Fitting an antibody to an acyl carrier protein

An acidic protein surface is awkward to bind, because its carboxylates must give up water and find new partners. This site on an acyl carrier protein from Streptomyces mixes such groups with small nonpolar patches and exposed loop backbone. All structures here were modeled, and the binding effects estimated from them have not been tested by experiment.

Target sequence: MDETAGVTVAPADASGPAEADVVRTVVDALSSTLGVPGGVDAHDDFFELGGNSLLAAQTVALLRRRLGVKVTVRELFTARTAAALAALIGPRVLAARS

Starting antibody Fv: VH: EVQLVQSGAEVKKPGASVKVSCKASGYTFTYFRMYWVRQAPGQGLEWIGEILPSKGLTNFNEKFKSRATLTVDTSTSTAYLELSSLRSEDTAVYYCARLQRESYWGQGTLVTVSS VL: DIQMTQSPSSLSASVGDRVTITCKASQNVDTVLAWFQQKPGKAPKGLIYSAKNLESGVPSRFSGSGSGTDFTLTISSLQPEDFATYYCQQRLSMPFTFGQGTKVEIK

Backbone model:
Amino acid sequence: MDETAGVTVAPADASGPAEADVVRTVVDALSSTLGVPGGVDAHDDFFELGGNSLLAAQTVALLRRRLGVKVTVRELFTARTAAALAALIGPRVLAARS
Amino acid sequence: EVQLVQSGAEVKKPGASVKVSCKASGYTFTYFRMYWVRQAPGQGLEWIGEILPSKGLTNFNEKFKSRATLTVDTSTSTAYLELSSLRSEDTAVYYCARLQRESYWGQGTLVTVSS
Amino acid sequence: DIQMTQSPSSLSASVGDRVTITCKASQNVDTVLAWFQQKPGKAPKGLIYSAKNLESGVPSRFSGSGSGTDFTLTISSLQPEDFATYYCQQRLSMPFTFGQGTKVEIK
Repeated sequence: MDETAGVTVAPADASGPAEADVVRTVVDALSSTLGVPGGVDAHDDFFELGGNSLLAAQTVALLRRRLGVKVTVRELFTARTAAALAALIGPRVLAARS
Repeated sequence: EVQLVQSGAEVKKPGASVKVSCKASGYTFTYFRMYWVRQAPGQGLEWIGEILPSKGLTNFNEKFKSRATLTVDTSTSTAYLELSSLRSEDTAVYYCARLQRESYWGQGTLVTVSS
Repeated sequence: DIQMTQSPSSLSASVGDRVTITCKASQNVDTVLAWFQQKPGKAPKGLIYSAKNLESGVPSRFSGSGSGTDFTLTISSLQPEDFATYYCQQRLSMPFTFGQGTKVEIK
């Protein structure tokens, strides 16, 4: 009976750099553009916090730069919250890293 | 230097209301959300609700929404929780907290509801 | 509601031990998770925000990891002052729920 040369131990998990925190990135962008220095919460409604089309454009531009994916003003308007927007765009961020 | 100082312990009868104060110091009160959390004796923590003073925006745990009122007085940097229609199961320590990146908690206010 | 389940409910360990506490969410909470320490008769104290970030003034023996539904708090070398109950909390979706707590006792 042949003894197979030993089982190859899988290399240590080769995780890339720390995974981007999409929710935190959206929260930070919203906090900056909406003027909430202490930070917005992931469930806060963009419009209830004083959001408008100008602030939405600024937020989206910031998110495009930080995440490197498409994000639109319409998507922010429809999502209304950081949590919902992050859920929408999160798959794009993951795909962009593959 | 950030401090949250709460009002003293309360003893209430069922059906009464209680109003707990939380005076903040050491930071810009209107910039940060204030959370309210309670802990029944020997039990875990339960979120009641929150208020963003600069916007007047409140959110509640649905469990408390019909009985809880959250207010602030920005001139005194003080947040308030009022809980009405008290029951014996409302006996707990009530905390105010600032829970953004750095967290700060009040010392707690024991509310005892007994007949 | 998002249920937060901690394991174990309690543990007993010696000074110097590595202690691991897990927190499992019933639904995705991304990284919107915090860890708190509470000693008997005291208010909770924040340890970790956003799953992995150590609060200022918290000893470096504390660390957090995880995202999505599975989270871990690690104390690399347990100290006598670490006797406490530890809670996780998610703040992604209202109501913001806490785990039931993990009591750490020092032998």

Numbering runs sequentially along each chain. Antibody residues are labeled heavy or light, and unlabeled residues belong to the target. Each variant was compared with the template, the best design up to that point.

The first variant changed heavy Y to L at position 31, heavy R to K at 33 and light D to G at 30. The tyrosine had touched P37 and G38, the arginine had paired with D41 and D44, and the aspartate had rested against V23. Predicted affinity was lower. No reliable binding arrangement emerged, leaving the cause unclear.

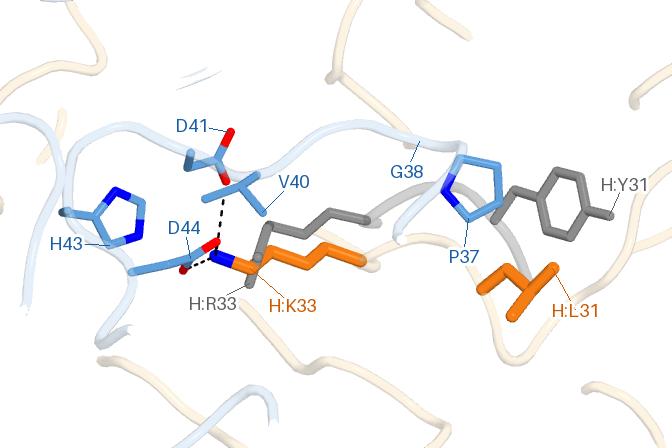
Heavy R to K at 33 and Y to L at 31 near P37, G38, D41 and D44, with old side chains gray, new ones orange and target residues blue. These views use one predicted model apiece and draw its polar contacts as dashes; the text goes by what most predictions agree on, which may be fewer bonds.

The next variant repeated heavy R to K at position 33, beside D41 and D44, and changed light D to Y at 30, beside V23. Predicted affinity was much higher, and this became the template. The lysine kept the salt bridges and hydrogen-bonded to H43, while heavy Q100 reached the G39 backbone. Tyrosine probably suited nonpolar V23 better than a carboxylate had, although neither replacement was isolated.

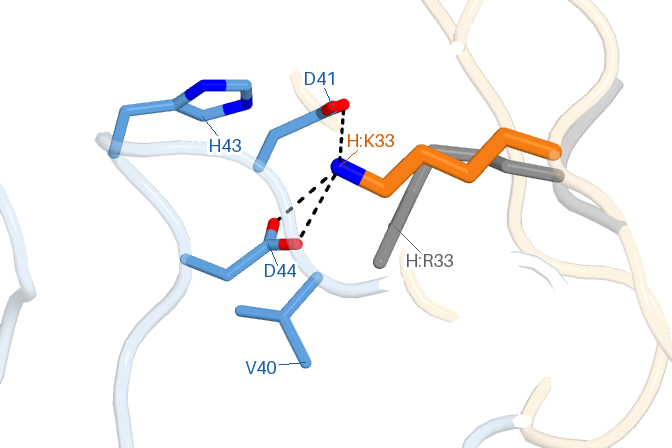
Heavy R to K at 33 near D41, H43 and D44.

Heavy F to L at position 32 was then combined with light Y to W at 30, K to Y at 52 and L to Y at 92. The phenylalanine had covered G38, the lysine lacked a steady partner, and light Y30 and L92 shared V23, the latter also touching A83. Predicted affinity fell sharply. Despite new contacts with P17, D21 and A87, light Y92 no longer touched V23, and hydrogen bonds to the G38 and G39 backbone disappeared. The larger rings may have disturbed the fit along that loop.

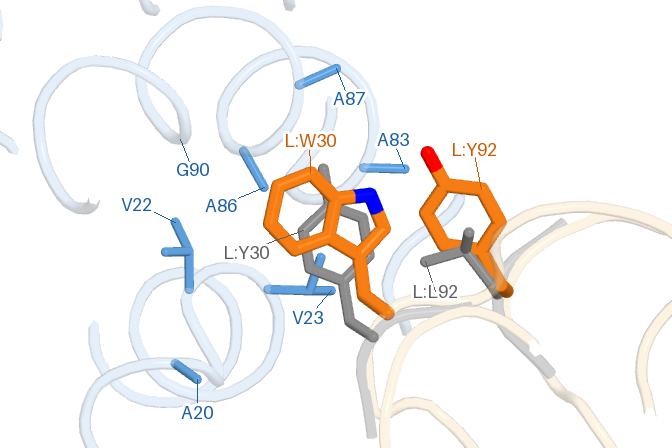
Light Y to W at 30 and L to Y at 92 near V23, A83 and A87.

Another variant carried heavy Y to D at position 31, against P37 and G38, with light R to K at 91 and M to T at 94. The arginine had grazed A42 and H43, and the methionine had leaned on H43. Predicted affinity was essentially unchanged, so the template stayed. Light K91 paired with D41, perhaps offsetting lost contacts with L49 and G39. Heavy D31 kept the hydrogen bond to G38, which used the backbone and needed no ring.

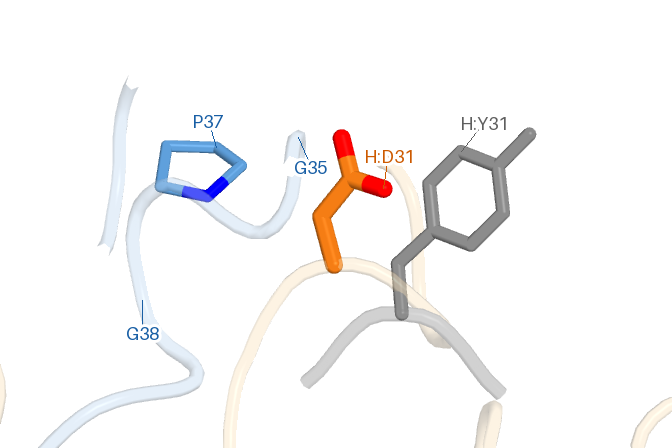
Heavy Y to D at 31 near P37 and G38.

Heavy F to S at position 32 and light Y to L at 30 altered the residues facing G38 and V23, alongside light K to D at 52, which had no regular contact. The result was far lower predicted affinity and no dependable model of the complex. Losing the rings, or adding negative charge near an acidic target, could have been responsible.

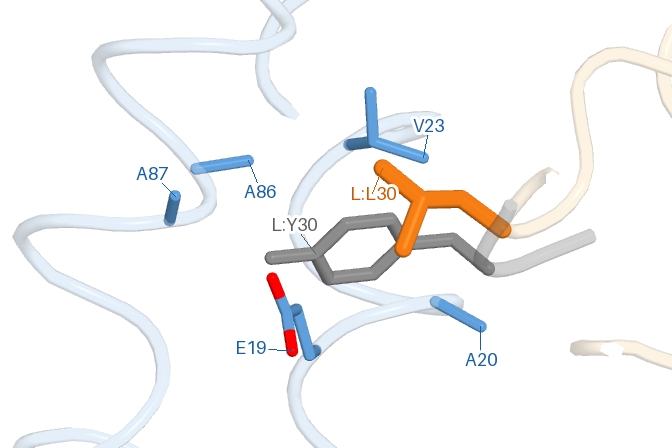
Light Y to L at 30 near A20, V23 and A86.

Next came heavy L to N at position 57, light L to E at 92 and light F to Y at 96. The old residues had touched E48, the V23 and A83 patch, and H43, respectively. Predicted affinity dropped steeply, and the antibody could not be placed with confidence. A carboxylate facing valine and alanine was a plausible liability.

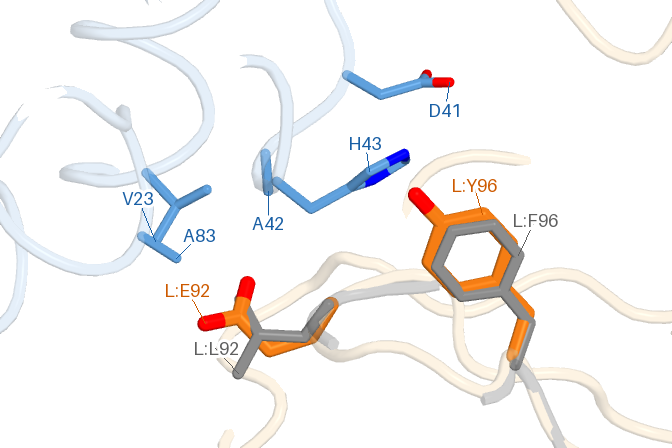
Light L to E at 92 and F to Y at 96 near V23, H43 and A83, with the variant overlaid on the template's pose.

A further variant joined heavy K to M at position 55 with light T to S at 31, S to T at 93 and M to L at 94. These positions had contacted L49, A20, nothing consistently, and H43, respectively. Predicted affinity held level, and the template was kept. Heavy M55 and light L94 preserved the old contacts, while light S31 only brushed A20 and D21. The L49 contact apparently needed no charge.

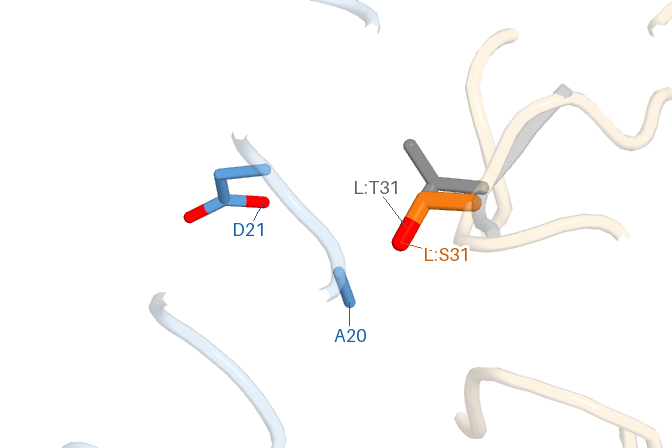
Light T to S at 31 near A20 and D21.

The light chain then received V to I at position 29, T to D at 31 and R to K at 91. The valine had no steady contact, the threonine lay against A20, and the arginine skimmed A42 and H43. With higher predicted affinity, this variant became the template. Light D31 formed a salt bridge with R24 and a backbone hydrogen bond with A20, and light K91 paired with D41. Matching local charges probably helped, since even this acidic surface offered a basic partner.

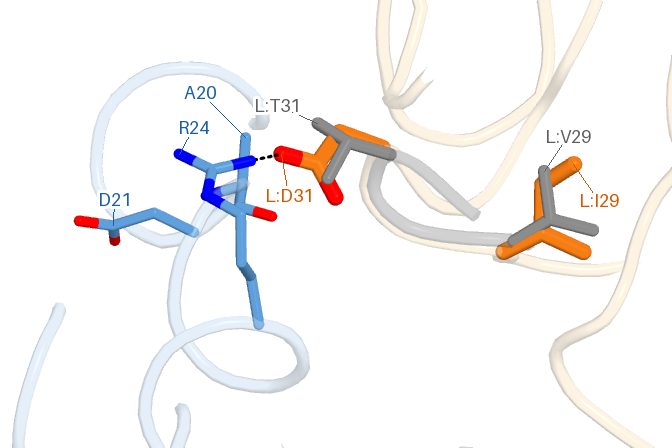
Light T to D at 31 and V to I at 29 near A20, D21 and R24.

Heavy Y to W at position 31 and L to N at 52 accompanied light N to F at 28 and L to A at 92. The heavy residues had met the loop from V36 to G38, light N28 had grazed E19, and light L92 had covered V23 and A83. Predicted affinity was much lower. Light F28 settled against E19, but the antibody shifted, losing the G38 hydrogen bond and much of its contact with L49. Shortening the leucines may have removed nonpolar support.

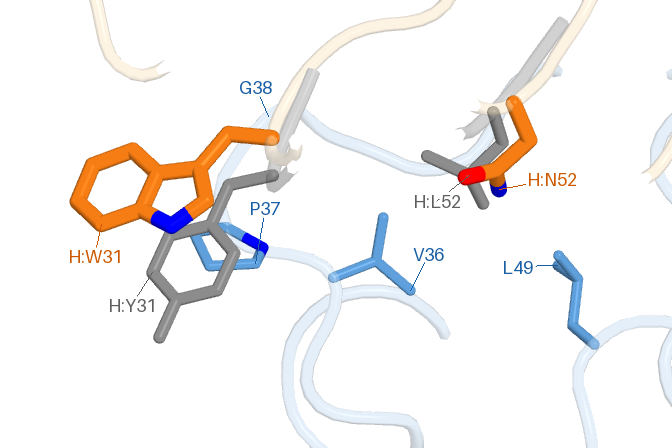
Heavy Y to W at 31 and L to N at 52 near V36, P37, G38 and L49.

The following variant had heavy K to N at position 55, light Y to D at 30 and light F to R at 96. The lysine had touched L49, the tyrosine A20, V23 and A86, and the phenylalanine D41 and H43. A large fall in predicted affinity came with an uncertain binding position. Exchanging rings for charges may have cost too much close packing.

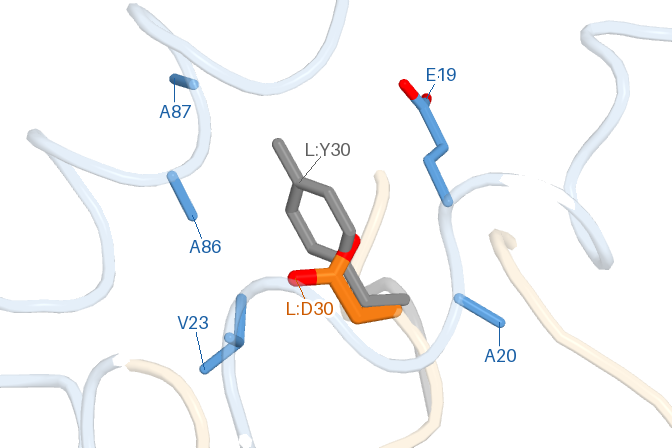
Light Y to D at 30 near A20, V23 and A86, with the variant overlaid on the template's pose.

Heavy Y to L at position 31 and K to Y at 33 were tried with light Y to I at 30. The old residues had engaged P37 and G38, D41 and D44, and the V23 patch, respectively. Predicted affinity was far lower, and no convincing complex formed in the model. Tyrosine could not supply the lysine's positive charge, one likely cause.

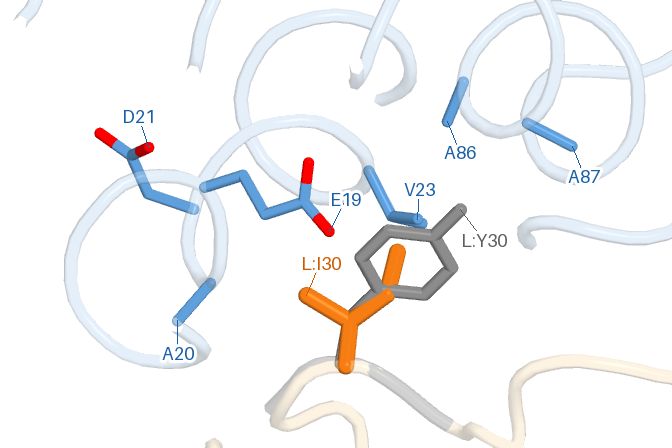
Light Y to I at 30 near A20, V23 and A86, with the variant overlaid on the template's pose.

Heavy L to N at position 57, against E48 and L49, was paired with light K to N at 91, opposite D41. Predicted affinity scarcely moved, and the template remained. Heavy N57 hydrogen-bonded to the E48 backbone, while light N91 and heavy Q100 did so to D41. Neutral donors apparently could stand in for this salt bridge.

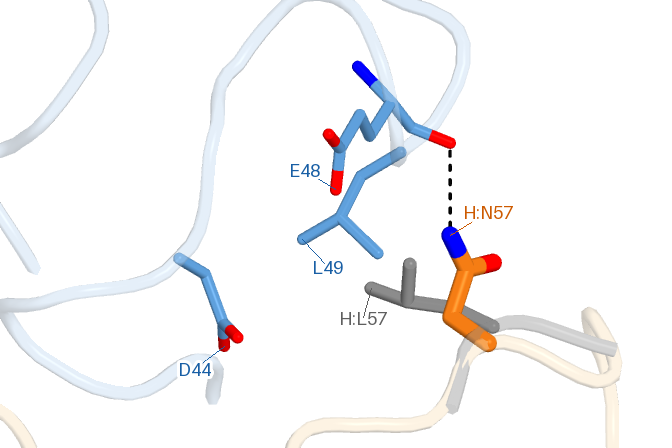
Heavy L to N at 57 near E48 and L49.

Heavy K to R at position 55, beside L49, was combined with light Y to E at 30, over A20, V23 and A86. This lowered predicted affinity greatly. The arginine bonded to the L34 and L49 backbone, but the glutamate retained only V23, and light D31 lost its bond to A20. Reduced coverage of the nonpolar patch probably outweighed the gains.

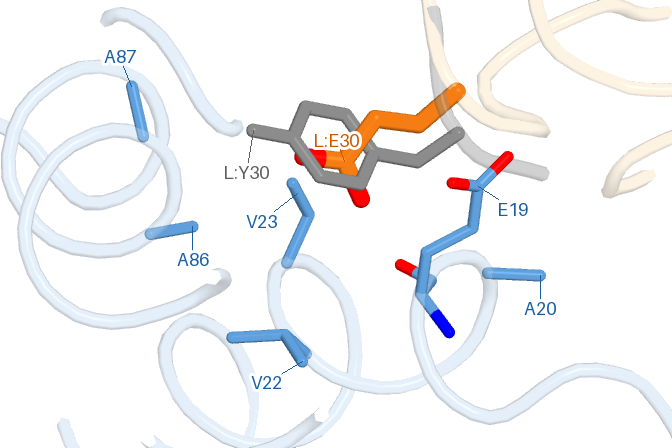
Light Y to E at 30 near A20, V23 and A86.

Another combination was heavy Y to D at position 31, K to M at 55 and E to G at 102, with light M to T at 94. Heavy Y31 had touched P37 and G38, heavy K55 had touched L49, and light M94 had touched H43; the glutamate had no steady partner. Predicted affinity rose, giving a new template. Those contacts persisted, and heavy R101 now hydrogen-bonded to the P37 and G38 backbone, although heavy L52 and L57 lost contact with V36 and L49. Glycine, the only replacement not seen earlier, may have freed the neighboring arginine, but it was never tested alone.

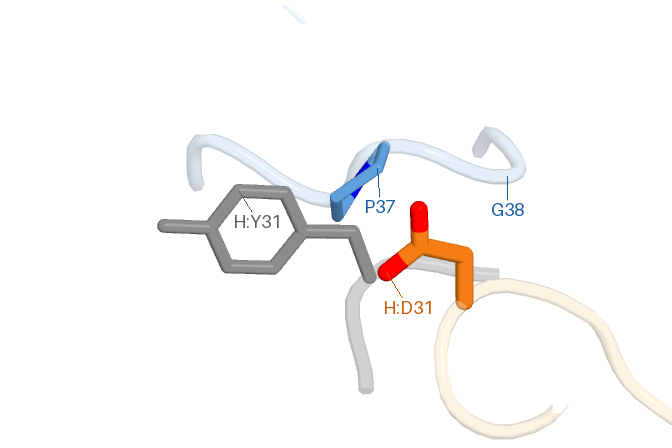
Heavy Y to D at 31 near P37 and G38.

Heavy F to I at position 32 and Y to H at 35 came with light T to Y at 94. The old residues had covered G38, hydrogen-bonded to D41 and touched H43, respectively. Predicted affinity declined markedly. The antibody adopted a different pose, with light Y94 against the target's N52 and L54 and neither heavy replacement in steady contact. The original fit had apparently been disrupted.

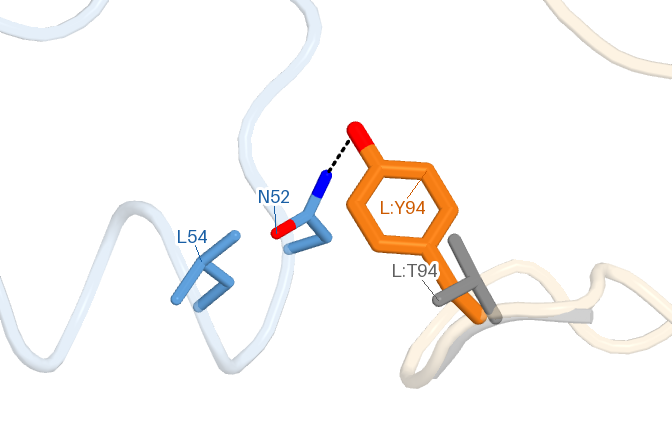
Light T to Y at 94 near the target's N52 and L54, with the template overlaid on the new pose.

Heavy F to H at position 32, over G38, was then paired with heavy Y to H at 35, the partner of D41. Lower predicted affinity followed. Heavy H32 still touched G38, but heavy R101 lost its hold there, and heavy H35 made no steady contact. Histidine was probably too short to reach D41.

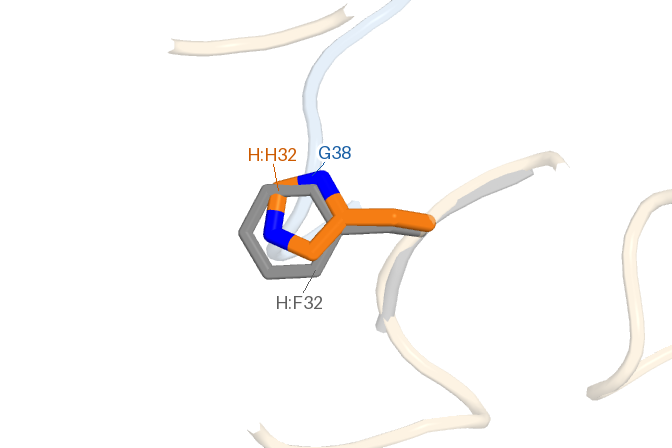
Heavy F to H at 32 near G38.

Heavy Y to W at position 35, again facing D41, was combined with light Y to E at 30, against E19, V23 and A86. Predicted affinity was far below the template's. Tryptophan, lacking the hydroxyl, did not engage D41. The glutamate lost A86 and sat beside E19, where repulsion was plausible, and hydrogen bonds to the G38 and A20 backbone also vanished.

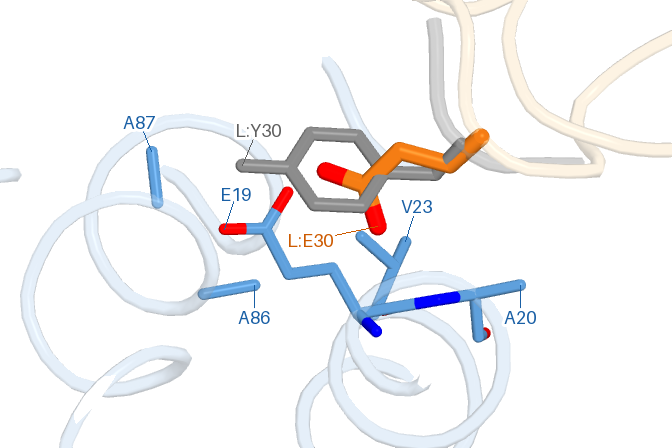
Light Y to E at 30 near E19, V23 and A86.

The best design overall was the template that introduced heavy G102, with a confidently modeled interface and much higher predicted affinity than the start. It carried heavy D31, K33, M55 and G102, and light I29, Y30, D31, K91 and T94.

Final sequence: VH: EVQLVQSGAEVKKPGASVKVSCKASGYTFTDFKMYWVRQAPGQGLEWIGEILPSMGLTNFNEKFKSRATLTVDTSTSTAYLELSSLRSEDTAVYYCARLQRGSYWGQGTLVTVSS VL: DIQMTQSPSSLSASVGDRVTITCKASQNIYDVLAWFQQKPGKAPKGLIYSAKNLESGVPSRFSGSGSGTDFTLTISSLQPEDFATYYCQQKLSTPFTFGQGTKVEIK

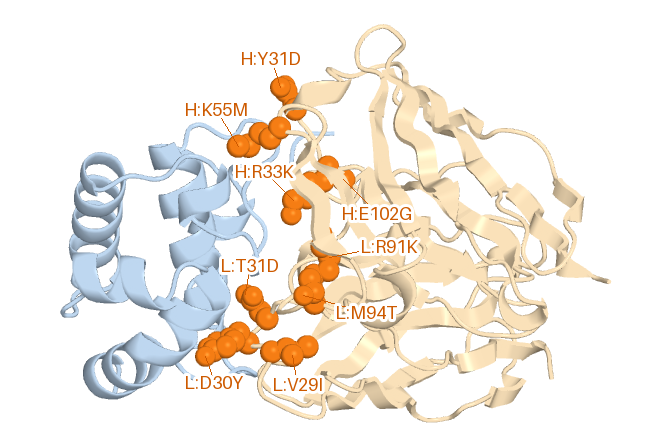
The final complex, with the target pale blue, the antibody pale orange and side chains that differ from the start shown as orange spheres.

The predictions favored positive charges and hydrogen-bond donors around D41 and D44: lysine at heavy 33, tyrosine at heavy 35, and lysine or asparagine at light 91. The V23 patch was best served by light Y30 and L92, with light D31 nearby to meet R24. Along the loop from P37 to G39, the models favored heavy F32 for packing and heavy D31, Q100 and R101 for bonds to the backbone, while light F96 lay against H43. Heavy 55 and 57 and light 94 tolerated some variety.

The predictions argued against acids facing V23, and against disturbing heavy F32, K33 and Y35 or light Y30, L92 and F96, even with residues of similar character. Because replacements were made in groups, these preferences remain inferences from recurring patterns.